# Minibinder design against a pyosin/cloacin translocation domain

A phenylalanine on a short helix sits at the centre of this site, with the binder's first helix lying across it. The target is a pyosin/cloacin translocation domain-containing protein from Gammaproteobacteria, and the binder is a 91-residue minibinder. All structures and binding changes here are computed predictions, not observations.

Target sequence: MEASPLPALEPEDFEDCIYCFPPESGLPPLYIVFSSPYPGATILGAFSGRYYNPEKAGGPIEKLDWEEALITQDGIDLVKLHTSRFGSSDGNKTMIDRLEKILYGEMAVTDTDKRFYTHEVRELERYRRLGIADGIEPDDESETWNNTHTATLEDYRLSSDFQLLYTPEALEADAAQTQRGYK

Starting binder: QPSKRNRIMKMERLAQQITRALLKFSGGPTEETVKKINEFIFRFLEAADHSDDDEAIVAFMKALLRELFPGLSDEQIEEILELIRLILFFR

This is the structural model for those sequences.
């Protein structure tokens, strides 16, 4: 047996989490394979269910813990720095606004906030270890993003379900942004 | 035009909505249902890789929904197809 139990999620999160089947369920994983396969992917991430190349992910997988995160202004600045490379995202803006309110004591922190915060800071670290300048997104068909994003999920033993990283309000903001772009 | 990463994130979110809807309509996860959902998503992504004809892809996916999930109502099928149309729009 036993390392600590691994689910990043509370029991009620399992009812809504489509990629979080516990190993004892005996259910096969749900696989997300999108129409533009990520270049260079070589293996399936055991927790994320995403294909990626761990040799190009900015370092080996660590065993990191989001639960003990402390949100600081310096960390929020890193989140802003990293997310800015991807352009405008109303989901990210909503999460960043939440982080600022939490820092100033105006809102209670949730597990989702901690997961988003630690994920973005760690993904930035992986970009930096790859030698990519802050604020720059390589023009590589999202290869770098996929490898670093996936490895970051694996660092924290998280699935790829967006509910793990984004609150319902943030997902609604992303959906509204999507609908404004649909003609 | 959204950045490539942001388009990919929208497509992934919409695919998760399709999966969540199919699990809900099927009464929750079983080994059979999970395998059918994986086949459905894989076939969609494969079709999208090999064709720019959105109308043909939607027609193919409608037929596949009926084959894999014969208990779906017409209303449930159209809900899934609208998500597919959104993915095709942003690809």
């Amino acid at each position: 047996m036993e390392a600590s139990p691994l689910p990043a999620l509370e029991p009620e999160d399992f009812e809504d989490c489509i990629y979080c089947f516990p190993p004892e369920s005996g259910l096969p994983p749900l696989y997300i394979v999108f129409s533009s396969p990520y270049p260079g992917a070589t293996i399936l991430g055991a927790f994320s269910g995403r294909y990626y190349n761990p040799e190009k992910a900015g370092g080996p997988i660590e065993k990191l813990d989001w639960e003990e995160a402390l949100i600081t202004q310096d960390g929020i600045d890193l989140v802003k720095l990293h997310t800015s490379r991807f352009g405008s995202s109303d989901g990210n803006k909503t999460m960043i606004d939440r982080l600022e309110k939490i820092l100033y004591g105006e809102m209670a922190v949730t597990d989702t906030d901690k997961r988003f915060y630690t994920h973005e800071v760690r993904e930035l670290e992986r970009y930096r270890r790859l030698g990519i300048a802050d604020g720059i997104e390589p023009d590589d068909e999202s290869e770098t993003w996929n490898n670093t994003h996936t490895a970051t999920l694996e660092d924290y033993r998280l699935s790829s379900d967006f509910q793990l990283l984004y609150t319902p309000e943030a997902l609604e903001a992303d959906a509204a942004q999507t609908q404004r772009g649909y003609k | 035009q959204p950045s490539k990463r942001n388009r990919i994130m929208k497509m992934e979110r919409l695919a998760q909505q399709i999966t969540r809807a199919l699990l809900k309509f099927s009464g929750g996860p079983t080994e059979e249902t999970v395998k059918k959902i994986n086949e459905f998503i894989f076939r969609f992504l494969e079709a999208a890789d090999h064709s720019d004809d959105d109308e043909a892809i939607v027609a193919f996916m409608k037929a596949l929904l009926r084959e894999l999930f014969p208990g779906l109502s017409d209303e449930q099928i159209e809900e899934i197809l609208e998500l597919i149309r959104l993915i095709l729009f942003f690809r």

That phenylalanine is F162. Residues written this way are the target's unless marked as the binder's, and every replacement is in the binder. Each trial is compared with the parent, the best design so far.

Trial 1. The replacements are K to R at position 10 and F to Y at position 89. The lysine forms a salt bridge with D174 and hydrogen-bonds to T178, while the phenylalanine rests on G181 and Y182. The predicted consequence is that binding improves. Arginine keeps T178 without the salt bridge, tyrosine lies against Y182 and K183, and the backbone of binder R5 gains a hydrogen bond to S142. Neither replacement can be credited alone, and both carry forward.

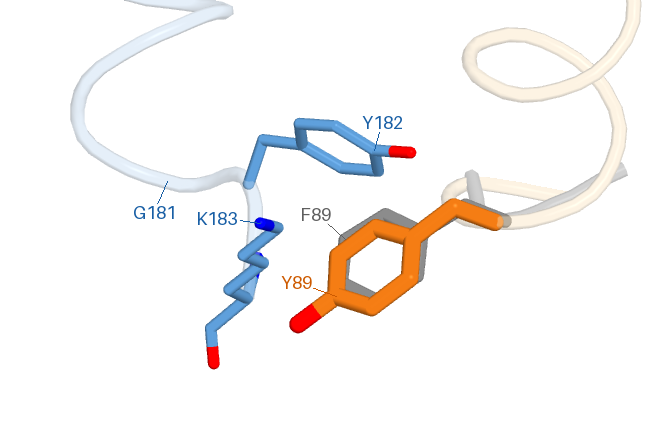
F to Y at position 89 beside G181, Y182 and K183, with the old side chain gray, the new one orange and target residues blue. These views use one predicted model apiece and draw its polar contacts as dashes; the discussion ignores those that don't recur across predictions.

Trial 2. E to Y at position 75 comes with R to M at position 85, both in helix 4. The glutamate has no steady target contact, and the arginine grazes Y182. With these replacements, binding would be expected to stay about the same. The new side chains are equally remote, which probably explains the tolerance. The parent stays.

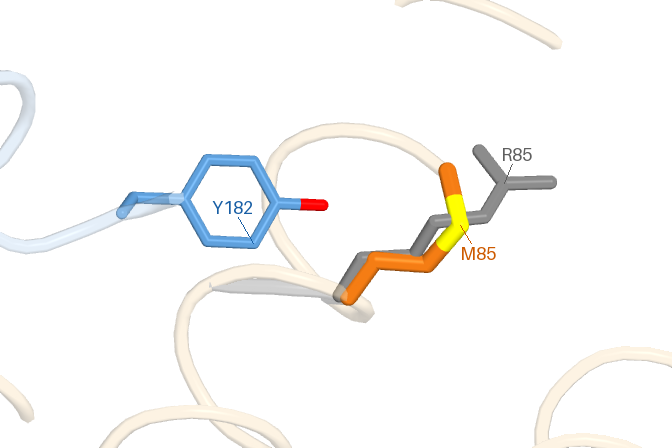
R to M at position 85, near Y182.

Trial 3. E to G at position 12 replaces a helix 1 glutamate that forms a salt bridge with R50 and packs against F162. This leaves the predicted hold on the target far looser. Glycine only brushes F34 and F162. Losing the charge pair is a likely cause, and glycine may also destabilize the helix.

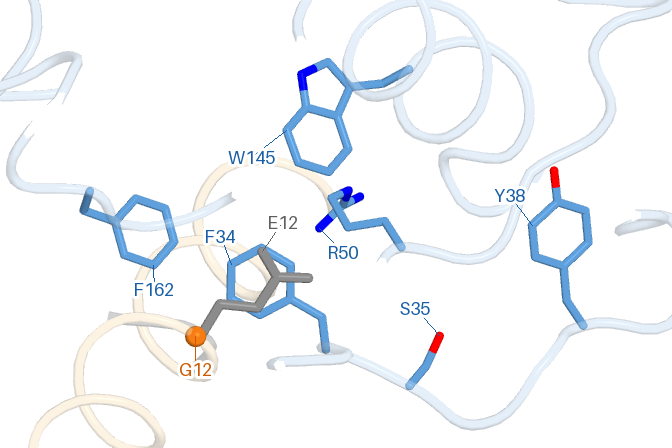
E to G at position 12, with F34, Y38, R50 and F162.

Trial 4. T to D at position 19 accompanies P to D at position 29. The threonine touches L30, and the loop proline sits on F21 and L27. In the prediction, binding holds about level. The pose shifts, with the aspartates meeting Y31 and grazing P28, respectively, while helix 2 loses contacts with L30 and Y31. This edge may allow more than one arrangement. The parent stays.

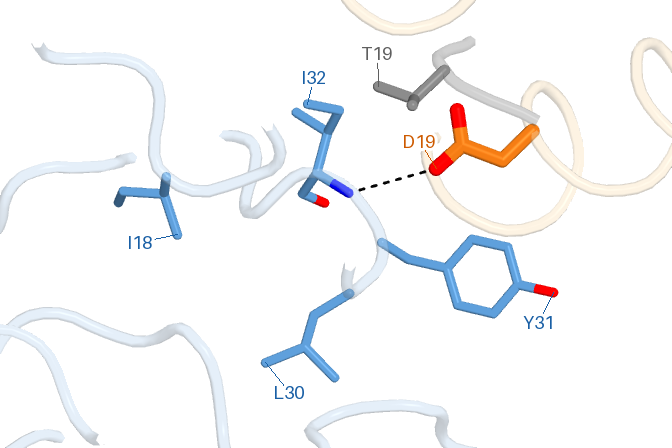
T to D at position 19, with I18, L30, Y31 and I32.

Trial 5. F to W at position 44 enlarges a helix 2 ring that leans on F34. Predicted binding would be essentially untouched. Tryptophan finds no steady contact, suggesting that the original one contributes little. The parent stays.

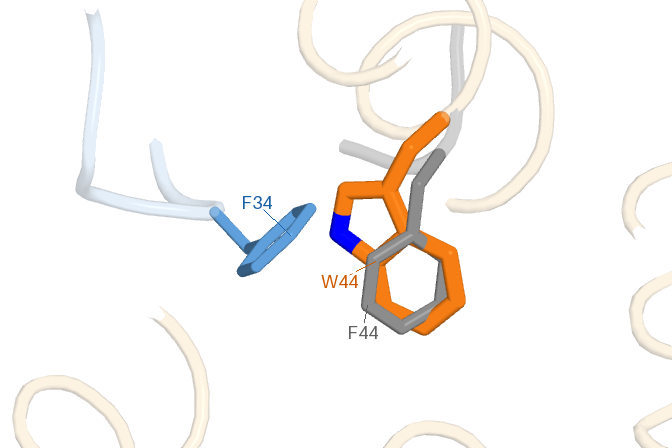
F to W at position 44, near F34.

Trial 6. Q to V at position 16 replaces a helix 1 glutamine that hydrogen-bonds to the backbone of S160 and F162 and packs against F162. The modelled hold becomes far looser, and no reliable pose emerges. Valine's short, nonpolar side chain cannot make those bonds, which probably fix the helix in place.

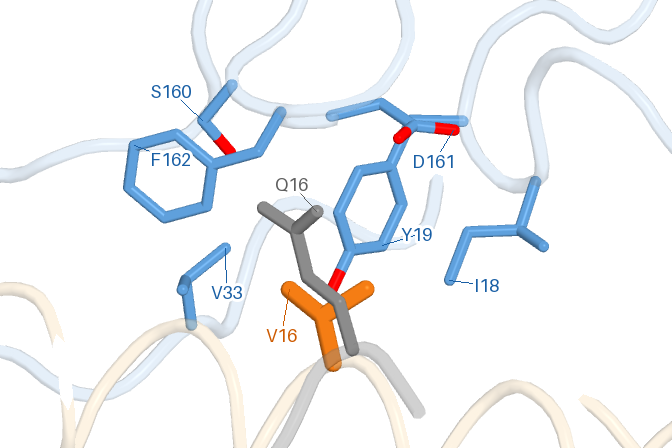
Q to V at position 16, with S160, D161 and F162.

Trial 7. R to K at position 13 alters a helix 1 residue that touches F162 and A175, pairs with D174 and hydrogen-bonds to T178. Binding is predicted to worsen sharply. Lysine keeps the salt bridge, loses T178 and lies against F162, Y166 and L171. Its compact charge may sit poorly among these largely nonpolar side chains.

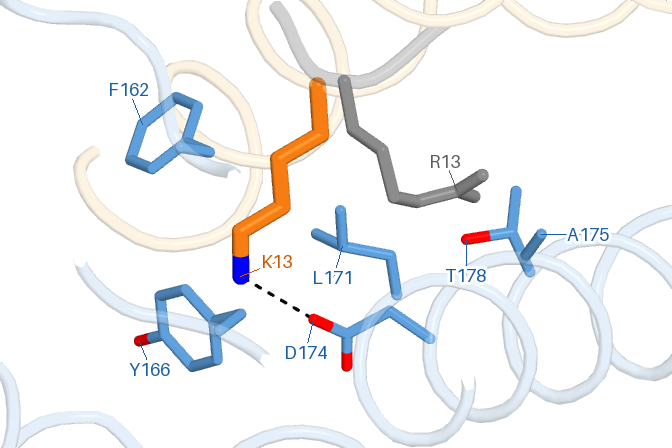
R to K at position 13, with F162, Y166, L171, D174 and T178.

Trial 8. R to A at position 13 comes with P to G at position 29. The arginine spans F162, D174, A175 and T178, and the proline covers F21 and L27. Made together, these would be expected to compromise binding. Alanine reaches only F162, and glycine has no steady partner. Lost packing is a plausible cause, at either position or both.

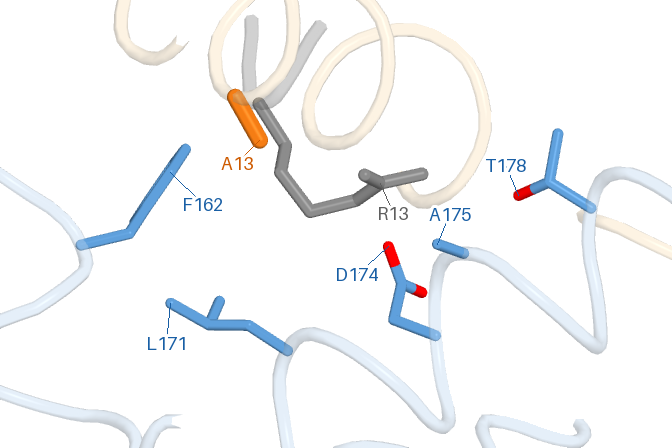
R to A at position 13, with F162, D174, A175 and T178.

Trial 9. N to Q at position 6 accompanies E to G at position 75. The asparagine, early in helix 1, hydrogen-bonds to the backbone of F86 and S88, while the glutamate has no steady contact. The pair leaves the computed hold far looser. Glutamine keeps only the S88 bond, and binder S3 and R5 lose their bonds to F86 and S142. The longer amide may misfit this loop, though glycine could also weaken helix 4.

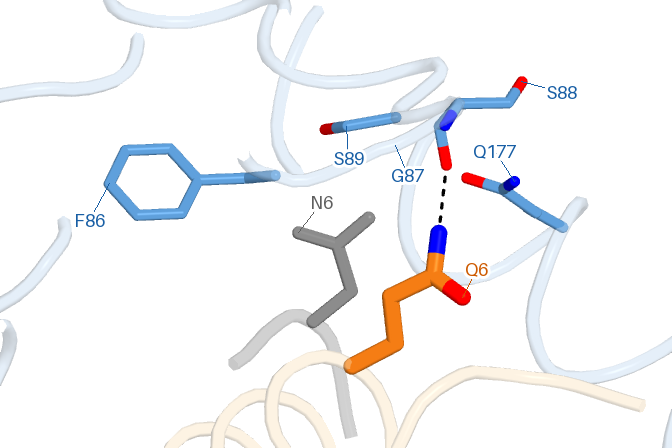
N to Q at position 6, with F86, G87 and S88.

Trial 10. Y to W at position 89 enlarges the helix 4 ring lying against Y182 and K183. The prediction is that binding worsens. Tryptophan keeps only Y182, and binder F90 loses G181. The bulkier ring may fit the target's C-terminal end less well.

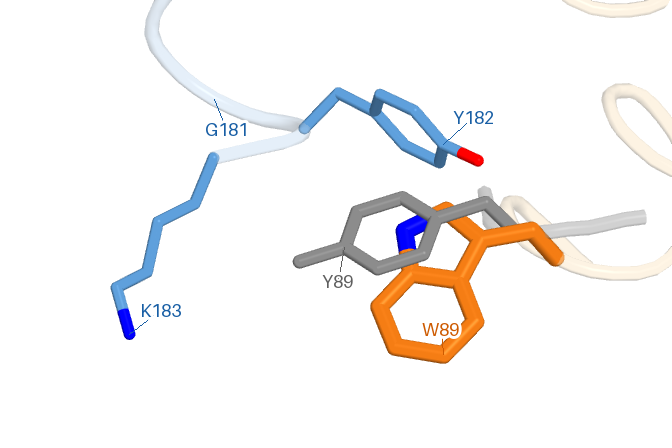
Y to W at position 89, with G181, Y182 and K183.

Trial 11. Q to I at position 16 replaces the glutamine bonded to the S160 and F162 backbone. Predicted binding would be severely compromised, with no dependable pose. Isoleucine offers more nonpolar surface than valine, but that apparently cannot substitute for the amide's hydrogen bonds.

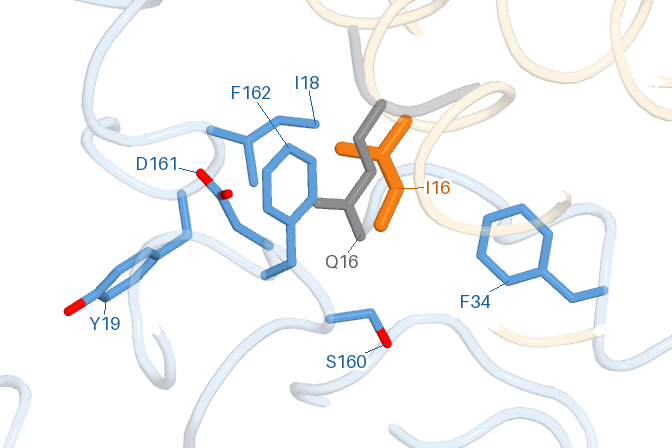
Q to I at position 16, with S160, D161 and F162.

Trial 12. K to N at position 4 comes with Q to R at position 16. The lysine forms a salt bridge with E141, and the glutamine bonds to S160 and F162. These leave the modelled hold far looser, without a trustworthy pose. Arginine can donate hydrogen bonds but is longer and cannot accept them. Earlier trials make position 16 the likelier cause, although this one does not isolate it.

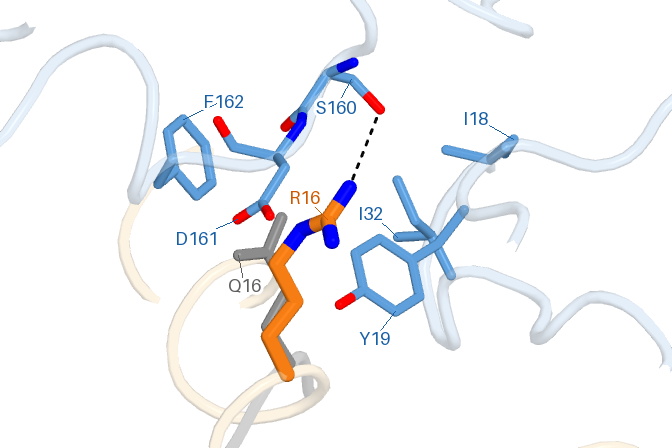
Q to R at position 16, with S160, D161 and F162.

Trial 13. A to K at position 15 lengthens a helix 1 residue that only skims F34. Here the computed result is that binding improves. Lysine reaches I32, and its hydrocarbon stem probably covers nonpolar surface that alanine leaves open. This becomes the parent.

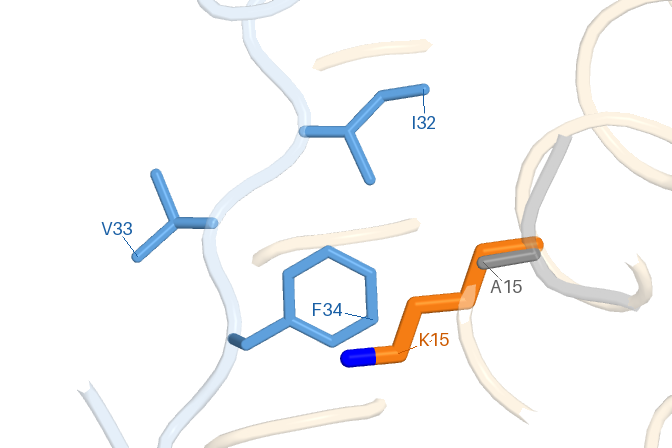
A to K at position 15, with I32, V33 and F34.

Trial 14. K to A at position 4 accompanies Q to R at position 17. The lysine pairs with E141, and the glutamine has no steady contact. With both, binding would be expected to improve. Alanine still touches E141 without a salt bridge, and the new arginine grazes A175. Binder R13 gains a hydrogen bond to Y166, while binder I8 and E12 lose Y38. The contacts offer no clear explanation, and both replacements carry forward.

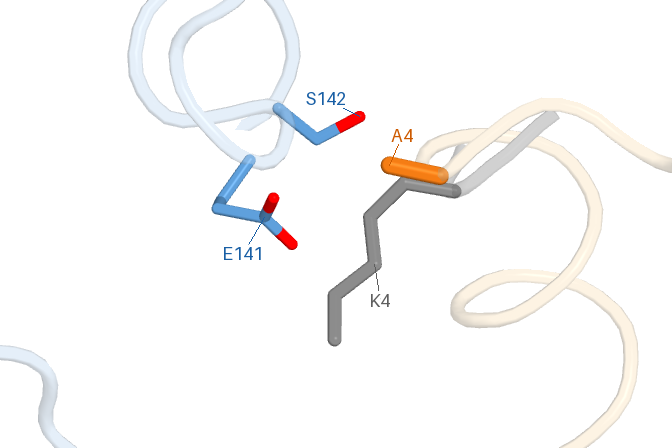
K to A at position 4, with E141 and S142.

Trial 15. R to W at position 5 comes with N to L at position 38. The arginine lies on F86 and W145, and the helix 2 asparagine hydrogen-bonds to the backbone of P29 and Y31. The pair leaves the predicted hold far looser. The pose shifts, with tryptophan touching F86, E137, S142 and W145, and leucine touching L30 and V33. Either the added bulk or the lost backbone bonds could be responsible.

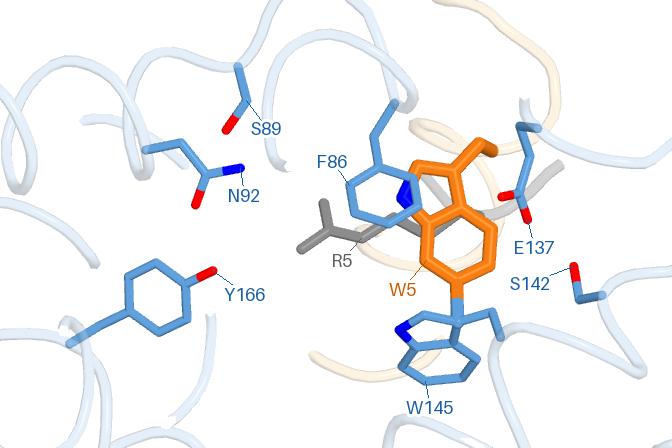
R to W at position 5, with F86, E137, S142 and W145.

Trial 16. R to M at position 13 replaces an arginine that now packs against F162, hydrogen-bonds to Y166 and pairs with D174. In the model, binding improves. Methionine gives up both polar bonds and nestles against F162, Y166, L171 and D174. Lysine reaches nearly the same neighbours in trial 7, so the patch seems to prefer a flexible, uncharged chain. This becomes the parent.

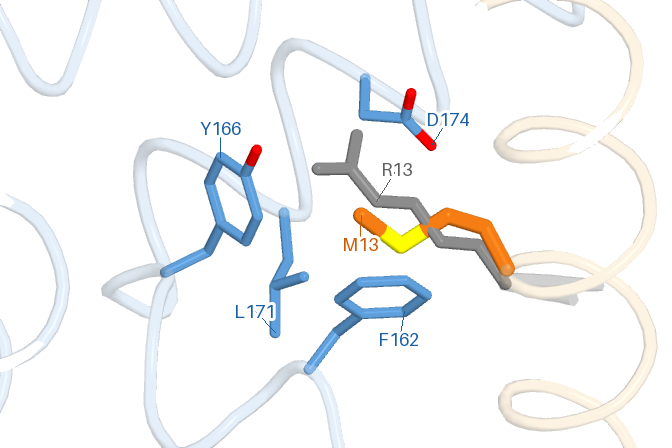
R to M at position 13, with F162, Y166, L171 and D174.

Trial 17. N to Y at position 6 accompanies M to Y at position 13. The asparagine bonds to the F86 and S88 backbone, and the methionine lies on F162, Y166, L171 and D174. Binding would be expected to suffer badly. The first tyrosine leaves the loop for Q177 and T178, and the second keeps only F162 and L171. Rigid rings may suit neither spot, but their effects cannot be separated.

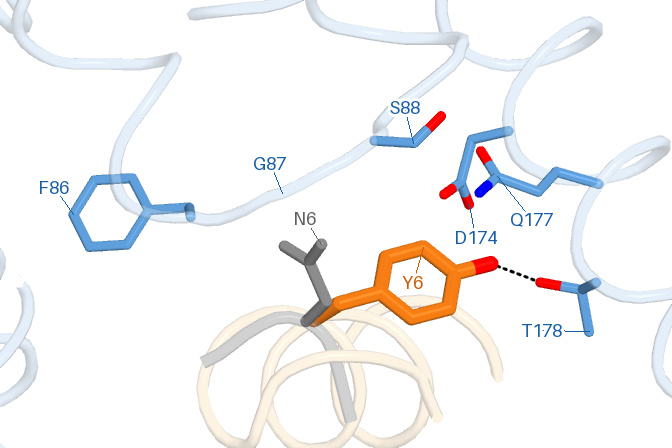
N to Y at position 6, with F86, S88, Q177 and T178.

The best design comes from trial 16. It carries binder residues A4, R10, M13, K15, R17 and Y89, and is predicted to bind far better than the start, with a confidently modelled interface.

Final binder: QPSARNRIMRMEMLKQRITRALLKFSGGPTEETVKKINEFIFRFLEAADHSDDDEAIVAFMKALLRELFPGLSDEQIEEILELIRLILYFR

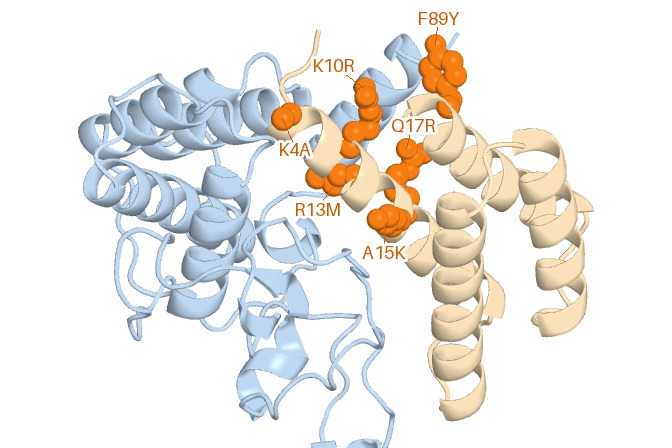
The final complex, with the target pale blue, the binder pale orange and side chains that differ from the start as orange spheres.

The predictions favor an interface carried by helix 1, with glutamine at position 16 bonding to the S160 and F162 backbone, glutamate at 12 facing R50, and methionine at 13 against F162, Y166 and L171. Lysine at 15 is favored over alanine, although its I32 contact does not persist in the final model. Asparagines at 6 and 38 seem worth keeping for their backbone bonds, on evidence from paired replacements only. Tyrosine at 89 suits Y182, while positions 44, 75 and 85 tolerate the larger or nonpolar residues tried.

The predictions argue against nonpolar branched residues at 16, glycine at 12, lysine at 13 and tryptophan at 89. Salt bridges to D174 and E141 appear dispensable, so preserving them matters less than keeping the backbone hydrogen bonds and a close nonpolar fit around F162.